Engineer: The target is an SDR family oxidoreductase from Mesorhizobium sp. J8, a partial sequence that may represent one domain.

Target sequence: MLVGRDRVRGQKVLQSVQKHDCQAELMLGDVADSAFADQVIESTVKRFGKVSVLVNGAGIIRRGNAVETSDGEWRQTFEANVSGVFYFSRAAVRAMRTSGGGSIVNIASNVGLVGCPGLVAYCASKGAVVSLTQAMALDHAKEHISINAVCPGAVDTPMLVSAHRTPVTAAGVLQRNIDSNPQGRVATPKEIASLTVFLASDDARHITGVAVPIDGGFTAG

Starting minibinder sequence: SEDLEQLEGNFELFRELVEEAYEKNKGTDYAIIIVGGAPVIVKNENGEPELRVYAPAIDRKAKDLTLEKLEELVDKAYEIVKKELEENE

This is the structural model for those sequences.
Amino acid sequence: MLVGRDRVRGQKVLQSVQKHDCQAELMLGDVADSAFADQVIESTVKRFGKVSVLVNGAGIIRRGNAVETSDGEWRQTFEANVSGVFYFSRAAVRAMRTSGGGSIVNIASNVGLVGCPGLVAYCASKGAVVSLTQAMALDHAKEHISINAVCPGAVDTPMLVSAHRTPVTAAGVLQRNIDSNPQGRVATPKEIASLTVFLASDDARHITGVAVPIDGGFTAG
Amino acid sequence: SEDLEQLEGNFELFRELVEEAYEKNKGTDYAIIIVGGAPVIVKNENGEPELRVYAPAIDRKAKDLTLEKLEELVDKAYEIVKKELEENE
């Protein structure tokens, strides 16, 4: 099911077209809009009776040091990476607390744990995600809600080469990340997904408030 | 564009999250929300540019859900978001 909030294009028409007997639904909208986050949780509860798991995997990167980072880039980064995570997490807790608990997993970054030159807005935003993960985990532990962060390093996707301020090649960026990685490679998206789903599972129910690096040991030194 | 590269990267992760969640939770009654996607610029009610970040949601409760159907939904979401990104650039 595809659902969106493009008021000009009337994307609400798409909400019903892709429904299956399989009970999967796709909703499109702005993660930085708290009303959309509320709508997603509300629709999930109405259709399925509860929310068991929330994965906050959306995010953007705008590269630059402090004097290279515009007000717009700073605001966009925080709206997508921090406010979106908070809005969905808040709405999910409201549902989870009335249905016996649940699990939230936030995709942060290893540069939310340590700094990285040329990434001031991104680092700040991912540090905020780590901190809100910890705060929410403590607040909601007695409600049987676990809240954890996954902190990837470099991941082998087109995002790795995006938004650089100097001319780069994909091969050059990949090689630099390989060379700086103690395991000598970057993570795959599948490796990130595997850890995320484990942290969301019942097998991880006593794990809460952690920020788990998955970066080949980059942050261990 | 750089936003397109981020869209592609976000959807690569989103596909893997959907696949892994499906494989590890089939047979459960869990309702799972996966928020993924990329920022796009779209026009608001007044025709003004507005930054959006799209968030798909996936539920895994139904017994007839297949990985192929989930992948079709993810691919459809990608194409919609890509078109909106291209139209607003």
């Amino acid at each position: 099911m595809l659902v969106g909030r493009d008021r000009v294009r009337g994307q609400k028409v798409l909400q019903s077209v892709q429904k299956h007997d399989c009970q999967a639904e796709l909703m499109l909208g702005d993660v930085a809009d708290s009303a959309f986050a509320d709508q997603v949780i509300e629709s999930t509860v109405k259709r399925f009776g509860k929310v068991s798991v929330l994965v906050n995997g959306a995010g953007i990167i705008r590269r630059g040091n402090a004097v290279e980072t515009s007000d717009g880039e700073w605001r966009q980064t925080f709206e997508a990476n921090v406010s979106g995570v908070f809005y969905f997490s808040r709405a999910a807790v409201r549902a989870m607390r009335t249905s016996g608990g649940g699990s939230i997993v936030n995709i942060a970054s290893n540069v939310g744990l340590v700094g990285c030159p040329g990434l001031v807005a991104y680092c700040a935003s991912k540090g905020a995600v780590v901190s809100l993960t910890q705060a929410m985990a403590l607040d909601h532990a007695k409600e049987h809600i676990s809240i954890n962060a996954v902190c990837p390093g470099a991941v082998d996707t087109p995002m790795l080469v995006s938004a650089h301020r100097t001319p780069v090649t994909a091969a050059g960026v990949l090689q630099r990340n390989i060379d700086s990685n103690p395991q000598g490679r970057v993570a795959t998206p599948k490796e990130i997904a595997s850890l995320t789903v484990f942290l969301a599972s019942d097998d991880a129910r006593h794990i809460t408030g952690v920020a788990v690096p998955i970066d080949g040991g980059f942050t261990a030194g | 564009s750089e936003d397109l590269e981020q869209l592609e990267g976000n959807f690569e992760l989103f596909r893997e999250l959907v696949e892994e969640a499906y494989e590890k939770n089939k047979g459960t009654d869990y309702a799972i929300i996966i928020v993924g996607g990329a920022p796009v610029i779209v026009k608001n009610e007044n025709g003004e540019p507005e930054l959006r970040v799209y968030a798909p949601a996936i539920d895994r409760k139904a017994k007839d859900l297949t990985l192929e159907k989930l992948e079709e939904l993810v691919d459809k979401a990608y194409e919609i978001v890509k078109k909106e990104l291209e139209e607003n650039e």

Analyst: All structures and binding outcomes here are computer predictions, not measurements.

Engineer: The first trial is I80E. In the binder's second helix, I80 rests against target L28. What does a glutamate do there?

Analyst: Computed binding is essentially unchanged, so the mutation is not kept. E80 only grazes target V17, and the binder shifts, trading contacts along its third strand. Those trades may offset the lost hydrophobic contact.

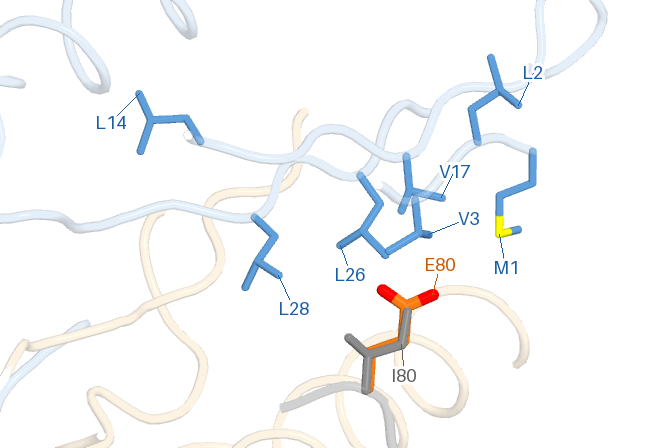
I80E near target V17 and L28, with the old side chain gray, the new one orange and target residues blue. Only one of the repeated predictions is pictured each time, with dashes for its possible hydrogen bonds; the text counts only contacts that most of the models share.

Engineer: What about G37R? This binder loop glycine only brushes target A58 and G59.

Analyst: Computed binding goes up, and G37R joins the parent sequence. The pose adjusts, and R37 lies against target A58 and G59, hydrogen bonding to N56 and the backbone of G57 and A80. Arginine's reach and hydrogen bond donors probably engage polar groups that glycine leaves unused.

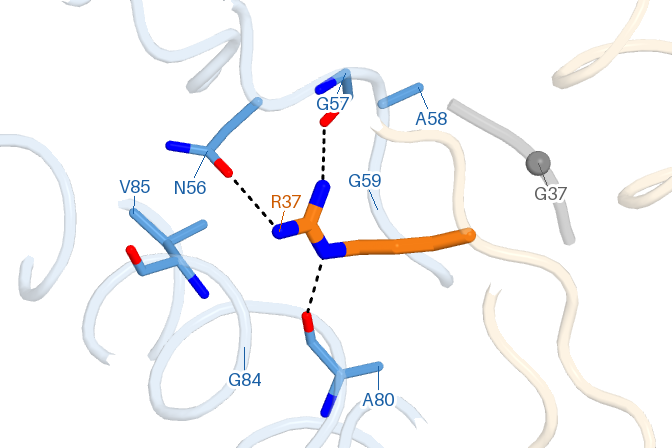
G37R with target N56, G57, A58, G59 and A80.

Engineer: In the binder's second strand, P39 leans on target I60. How does P39G fare?

Analyst: It scores below the parent sequence and is dropped. Glycine hardly reaches target I60, and the binder moves. The proline ring likely supplies both a nonpolar contact and backbone stiffness.

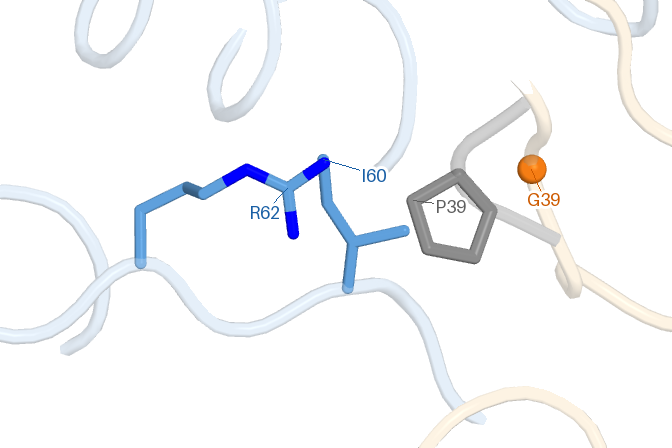
P39G beside target I60 and R62.

Engineer: Next is I33N, in the binder's first strand. I33 contacts target V40, T44, V51 and L54, and its backbone pairs with V53 and V55.

Analyst: Computed binding goes down sharply, so I33 stays. In a shifted pose, N33 hydrogen bonds to the backbone of target K50 and S52, but loses V40, T44, L54 and the pairing with V55. A polar amide seems a poor substitute in this largely hydrophobic patch.

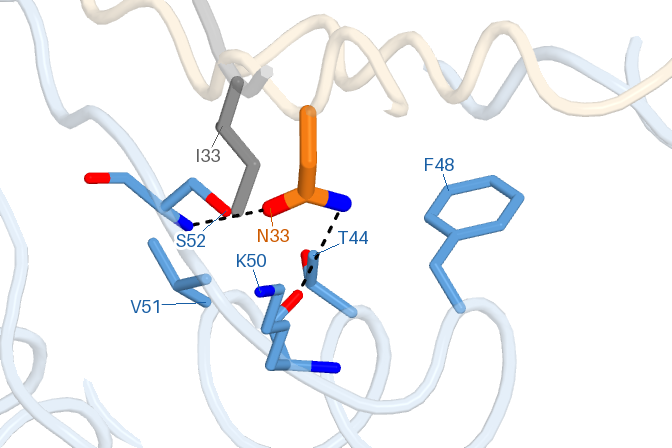
I33N near target T44, K50, V51 and S52, with the old binder laid onto the new pose.

Engineer: And L51R? On the binder's third strand, L51 touches target V31.

Analyst: It scores level with the parent sequence, which keeps leucine. R51 lies against target Q76 but also approaches the positive R62. The new contact and the repulsion may roughly cancel.

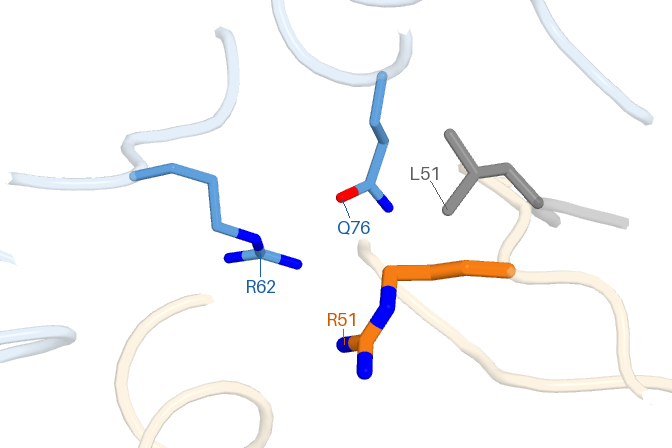
L51R with target R62 and Q76, the old binder overlaid on the new pose.

Engineer: A31F is in the binder's first strand. A31 nestles against target F48 and K50, with backbone hydrogen bonds to S52 and V53.

Analyst: That scores far below the parent sequence and is discarded. F31 finds no stable contact, the binder moves, and its neighbors D29 and Y30 lose their bonds to target K50 and D202. Most likely the ring cannot fit where the strands pair closely.

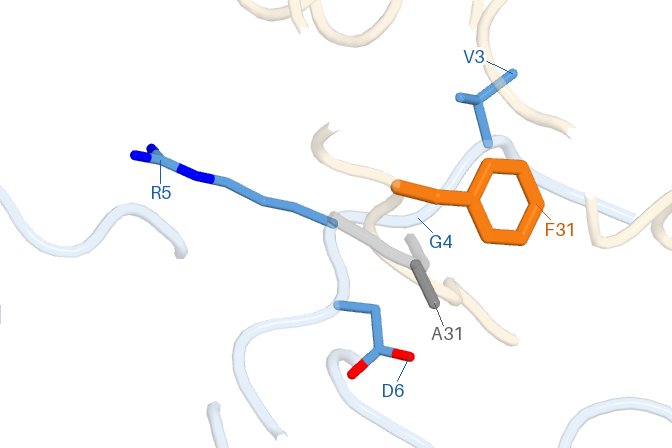
A31F near target V3, G4, R5 and D6, with the old binder laid onto the new pose.

Engineer: What happens with R52K? This arginine on the binder's third strand makes only glancing contact with target G29, D30 and V31.

Analyst: Computed binding goes up, and the parent sequence now carries R52K alongside G37R. K52 has no steady partner in this prediction. Elsewhere, binder E5 gains target V161 while binder Y54 loses target L28. These contacts don't explain the improvement.

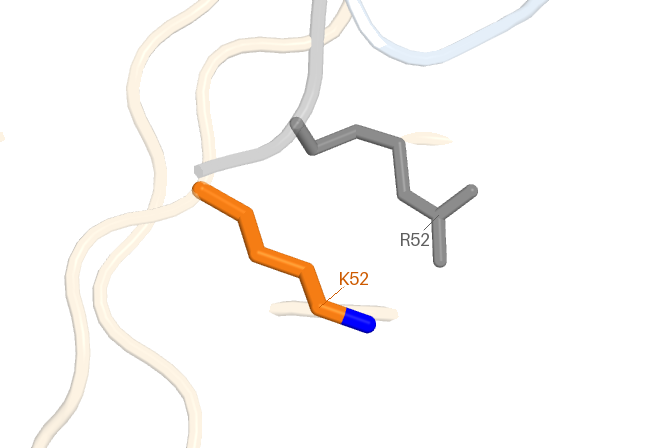
R52K with the old binder overlaid on the new pose and no target residue close enough to draw.

Engineer: In the binder's first helix, E20 forms a salt bridge with target K190 and sits against A193, S194 and V197. What does E20Y do?

Analyst: It lowers computed binding and is not carried forward. Tyrosine touches all the same target residues but cannot form the salt bridge, which suggests that the charge matters beyond simply covering the surface.

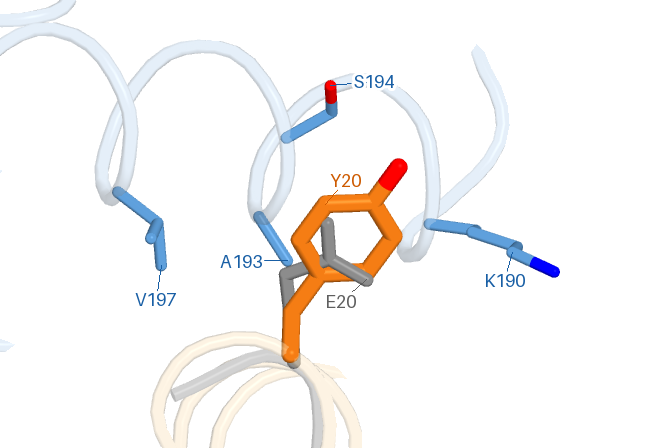
E20Y with target K190, A193, S194 and V197.

Engineer: In the same helix, what about L13M? Binder L13 rests on target P189 and I192.

Analyst: Computed binding goes down by a large margin, so leucine remains. M13 keeps both partners and adds target T157, but the pose shifts and binder E12 loses T157. Leucine's branched shape may seat the helix better, though the contacts hardly account for so large a drop.

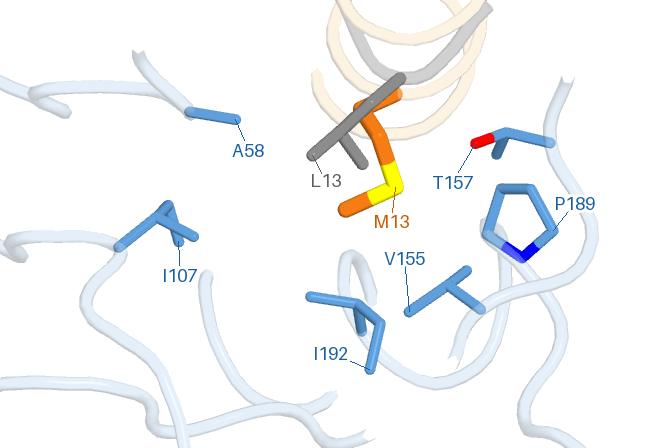
L13M with target T157, P189 and I192.

Engineer: D29L is in the loop before the binder's first strand, where D29 makes a salt bridge with target K50.

Analyst: The mutant scores well below the parent sequence, a large loss, and is set aside. L29 has no lasting target contact, and binder D59 also loses its salt bridge to target R47. The aspartate probably secures this end of the strand through a charge that leucine lacks.

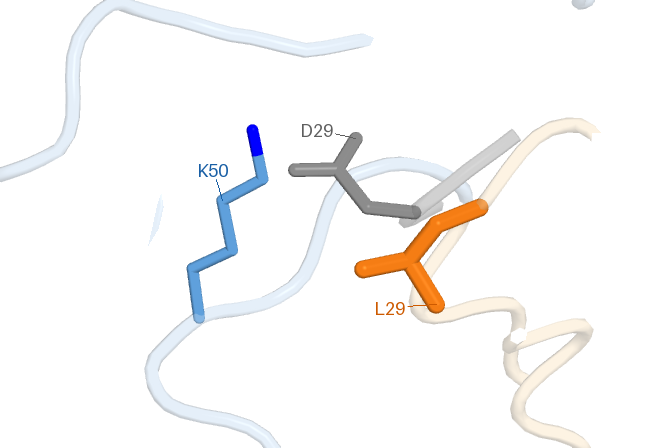
D29L beside target K50.

Engineer: Back at binder E20, with its salt bridge to target K190, how does E20L compare?

Analyst: It scores below the parent sequence, so glutamate stays. Leucine touches target K190, A193 and S194 but misses V197. Both the aromatic and the aliphatic replacement give up the salt bridge, making that the likeliest shared cause.

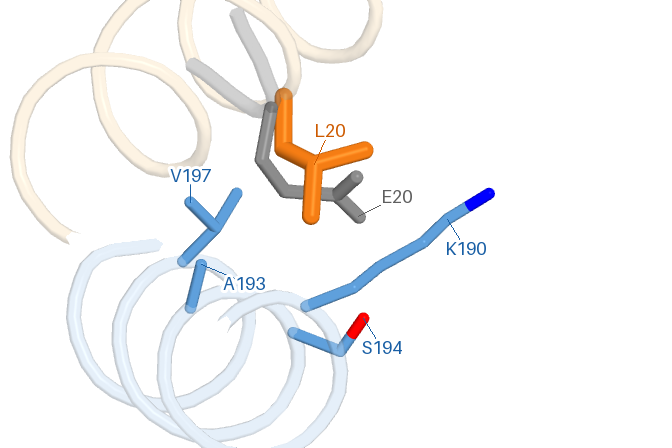
E20L with target K190, A193, S194 and V197.

Engineer: Now D59S, in the binder's third strand. D59 forms a salt bridge with target R47, hydrogen bonds to T44, and touches M27 and F48. Its backbone pairs with target E25, whose negative charge is close by.

Analyst: Computed binding holds steady, and the mutation is not adopted. Serine keeps the backbone pairing and the hydrogen bond to target T44. Losing the attraction to R47 may be balanced by relief from the repulsion with E25.

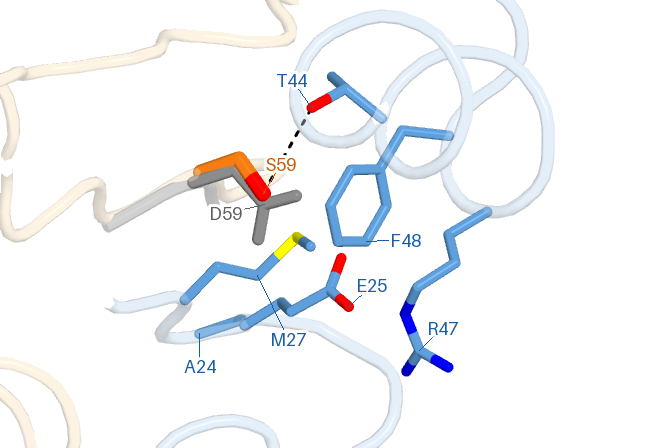
D59S with target E25, M27, T44, R47 and F48.

Engineer: And K61W? In the loop after that strand, binder K61 lies against target F48 and makes a backbone hydrogen bond with Q23.

Analyst: The two score about the same, so lysine is retained. Tryptophan preserves both interactions and adds side-chain contact with target Q23 and K50. Extra bulk apparently offers little at this spot.

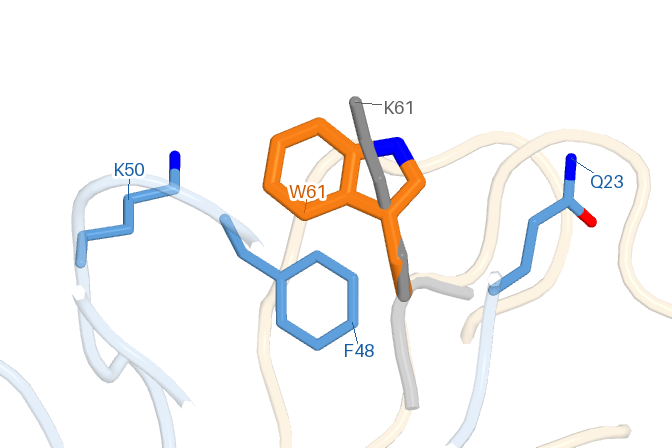
K61W with target Q23, F48 and K50.

Engineer: I32T returns to the binder's first strand, where I32 sits against target V53.

Analyst: Computed binding goes down steeply, and the mutation is rejected. T32 leaves target V53 and only skims S52 as the binder shifts. Threonine is branched like isoleucine, so its smaller size and polar hydroxyl are the probable problems.

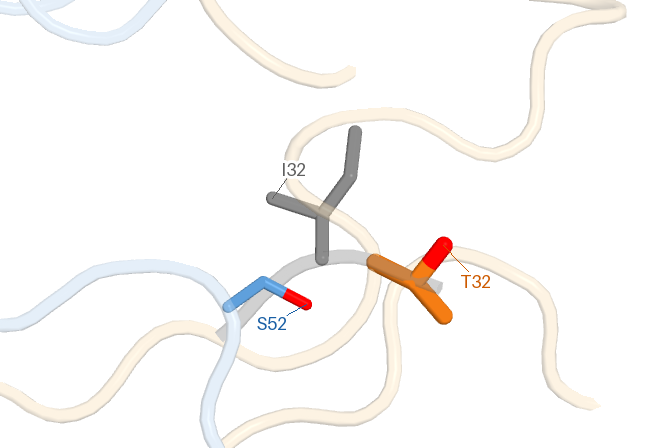
I32T near target S52, with the old binder laid onto the new pose.

Engineer: Further along that strand, binder I34 contacts target V55. What comes of I34A?

Analyst: It scores far below the parent sequence, which keeps I34. Alanine loses target V55 and scarcely reaches V53. The pose changes, and binder E5, E12 and L13 in the first helix all lose contacts. The isoleucine may fill space that holds both strand and helix in position.

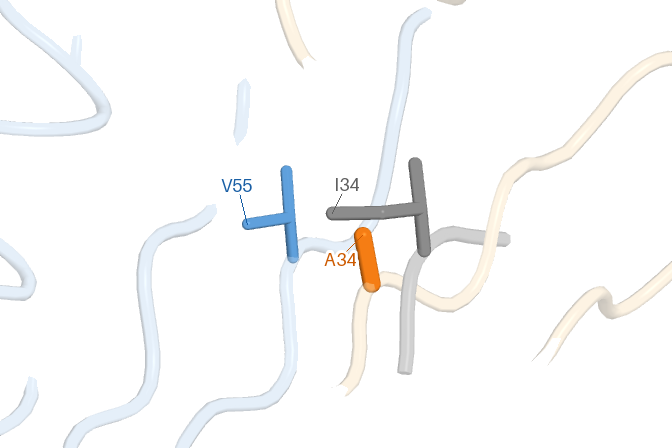
I34A beside target V55.

Engineer: R60F is at the end of the binder's third strand. R60 makes only faint contact with target Q23, A24 and F48.

Analyst: This scores above the parent sequence and is carried forward. F60 settles against target A24, and binder D29 gains a backbone hydrogen bond to target K50. A nonpolar ring plausibly suits the alanine better than a charged side chain does.

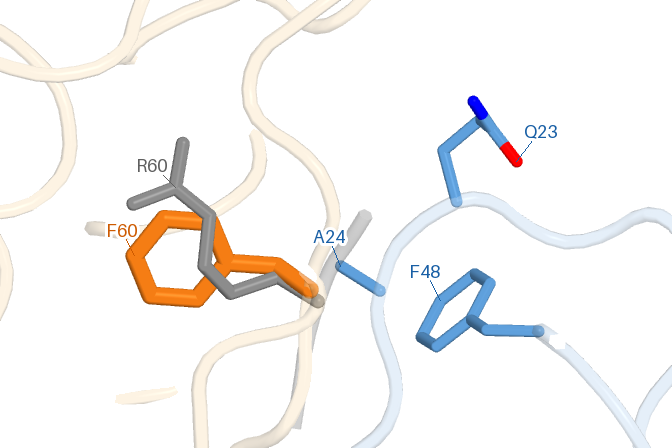
R60F with target Q23, A24 and F48.

Engineer: What about E84S? In the binder's second helix, E84 just grazes target R5, V8 and R9.

Analyst: Computed binding shows no real change, so E84 stays. Serine has no stable target contact. Despite the nearby arginines, the glutamate seems too loosely engaged to be missed.

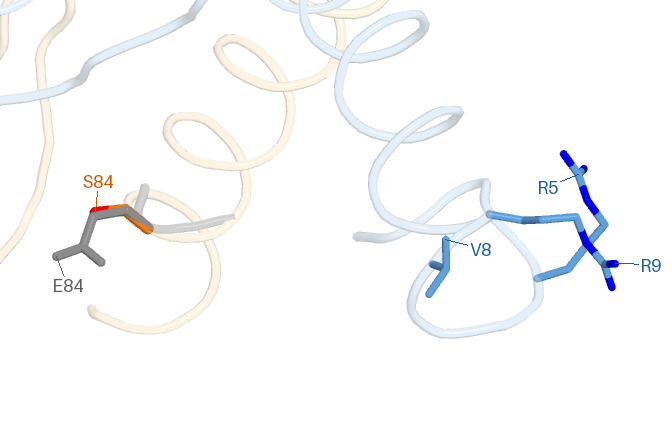
E84S with target R5, V8 and R9.

Engineer: On the binder's third strand, A55 touches target V31 and F88 and pairs through its backbone with G29. How does A55L do?

Analyst: It scores on a par with the parent sequence and is not kept. Leucine holds those contacts and adds target F36, while binder R37 loses target V31. There appears to be room for a larger side chain, with no net benefit.

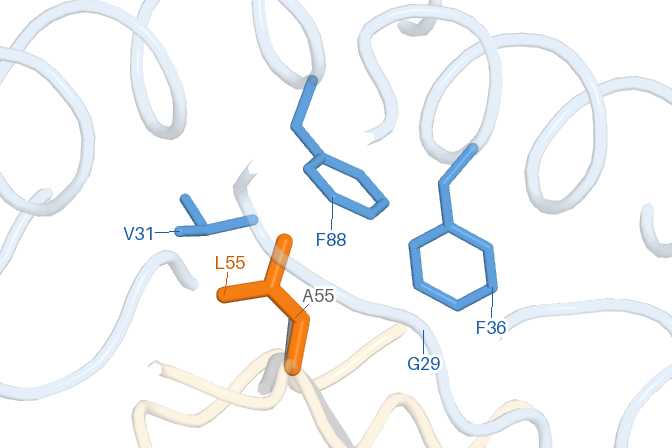
A55L with target G29, V31, F36 and F88.

Engineer: Which design is best overall?

Analyst: The one with G37R, R52K and R60F. Its computed binding is far above the starting design's, and its interface is predicted with confidence. In this structure, binder K52 does form a salt bridge with target D30, although none appeared when it was introduced.

Final sequence: SEDLEQLEGNFELFRELVEEAYEKNKGTDYAIIIVGRAPVIVKNENGEPELKVYAPAIDFKAKDLTLEKLEELVDKAYEIVKKELEENE

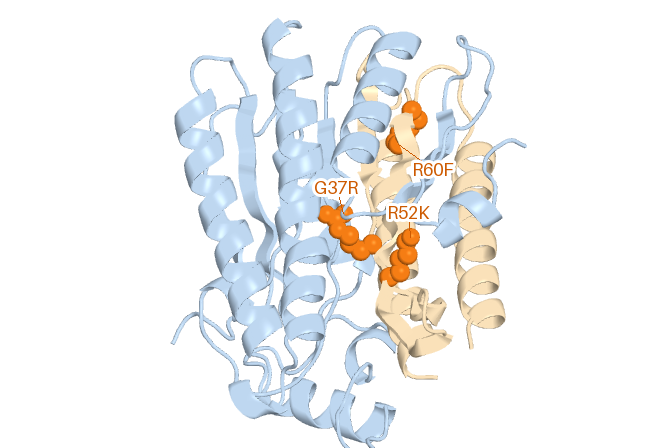
The final complex, with the target pale blue, the binder pale orange and side chains that differ from the start as orange spheres.

Engineer: What does this target want from a binder?

Analyst: The predictions favor a binder whose first strand pairs with target S52 through G57 and whose third strand pairs along target E25 through V31. The first strand looks especially demanding. It wants a small residue at binder position 31 and substantial hydrophobic side chains at 32, 33 and 34, against target V53, L54 and V55.

They also favor acidic residues at binder 20 and 29, facing target K190 and K50, leucine at 13 against target P189 and I192, and proline at 39 against target I60. The gains come from arginine at binder 37 reaching target backbone, phenylalanine at 60 covering target A24 and, for less clear reasons, lysine at 52.

Binder positions 51, 55, 59, 61, 80 and 84 each tolerate the one replacement tried, without gain. The predictions argue against crowding position 31, shrinking the first strand's isoleucines or making them polar, and trading the salt bridges at 20 and 29 for nonpolar side chains. Glycine at 39 and even the conservative methionine at 13 are also best avoided.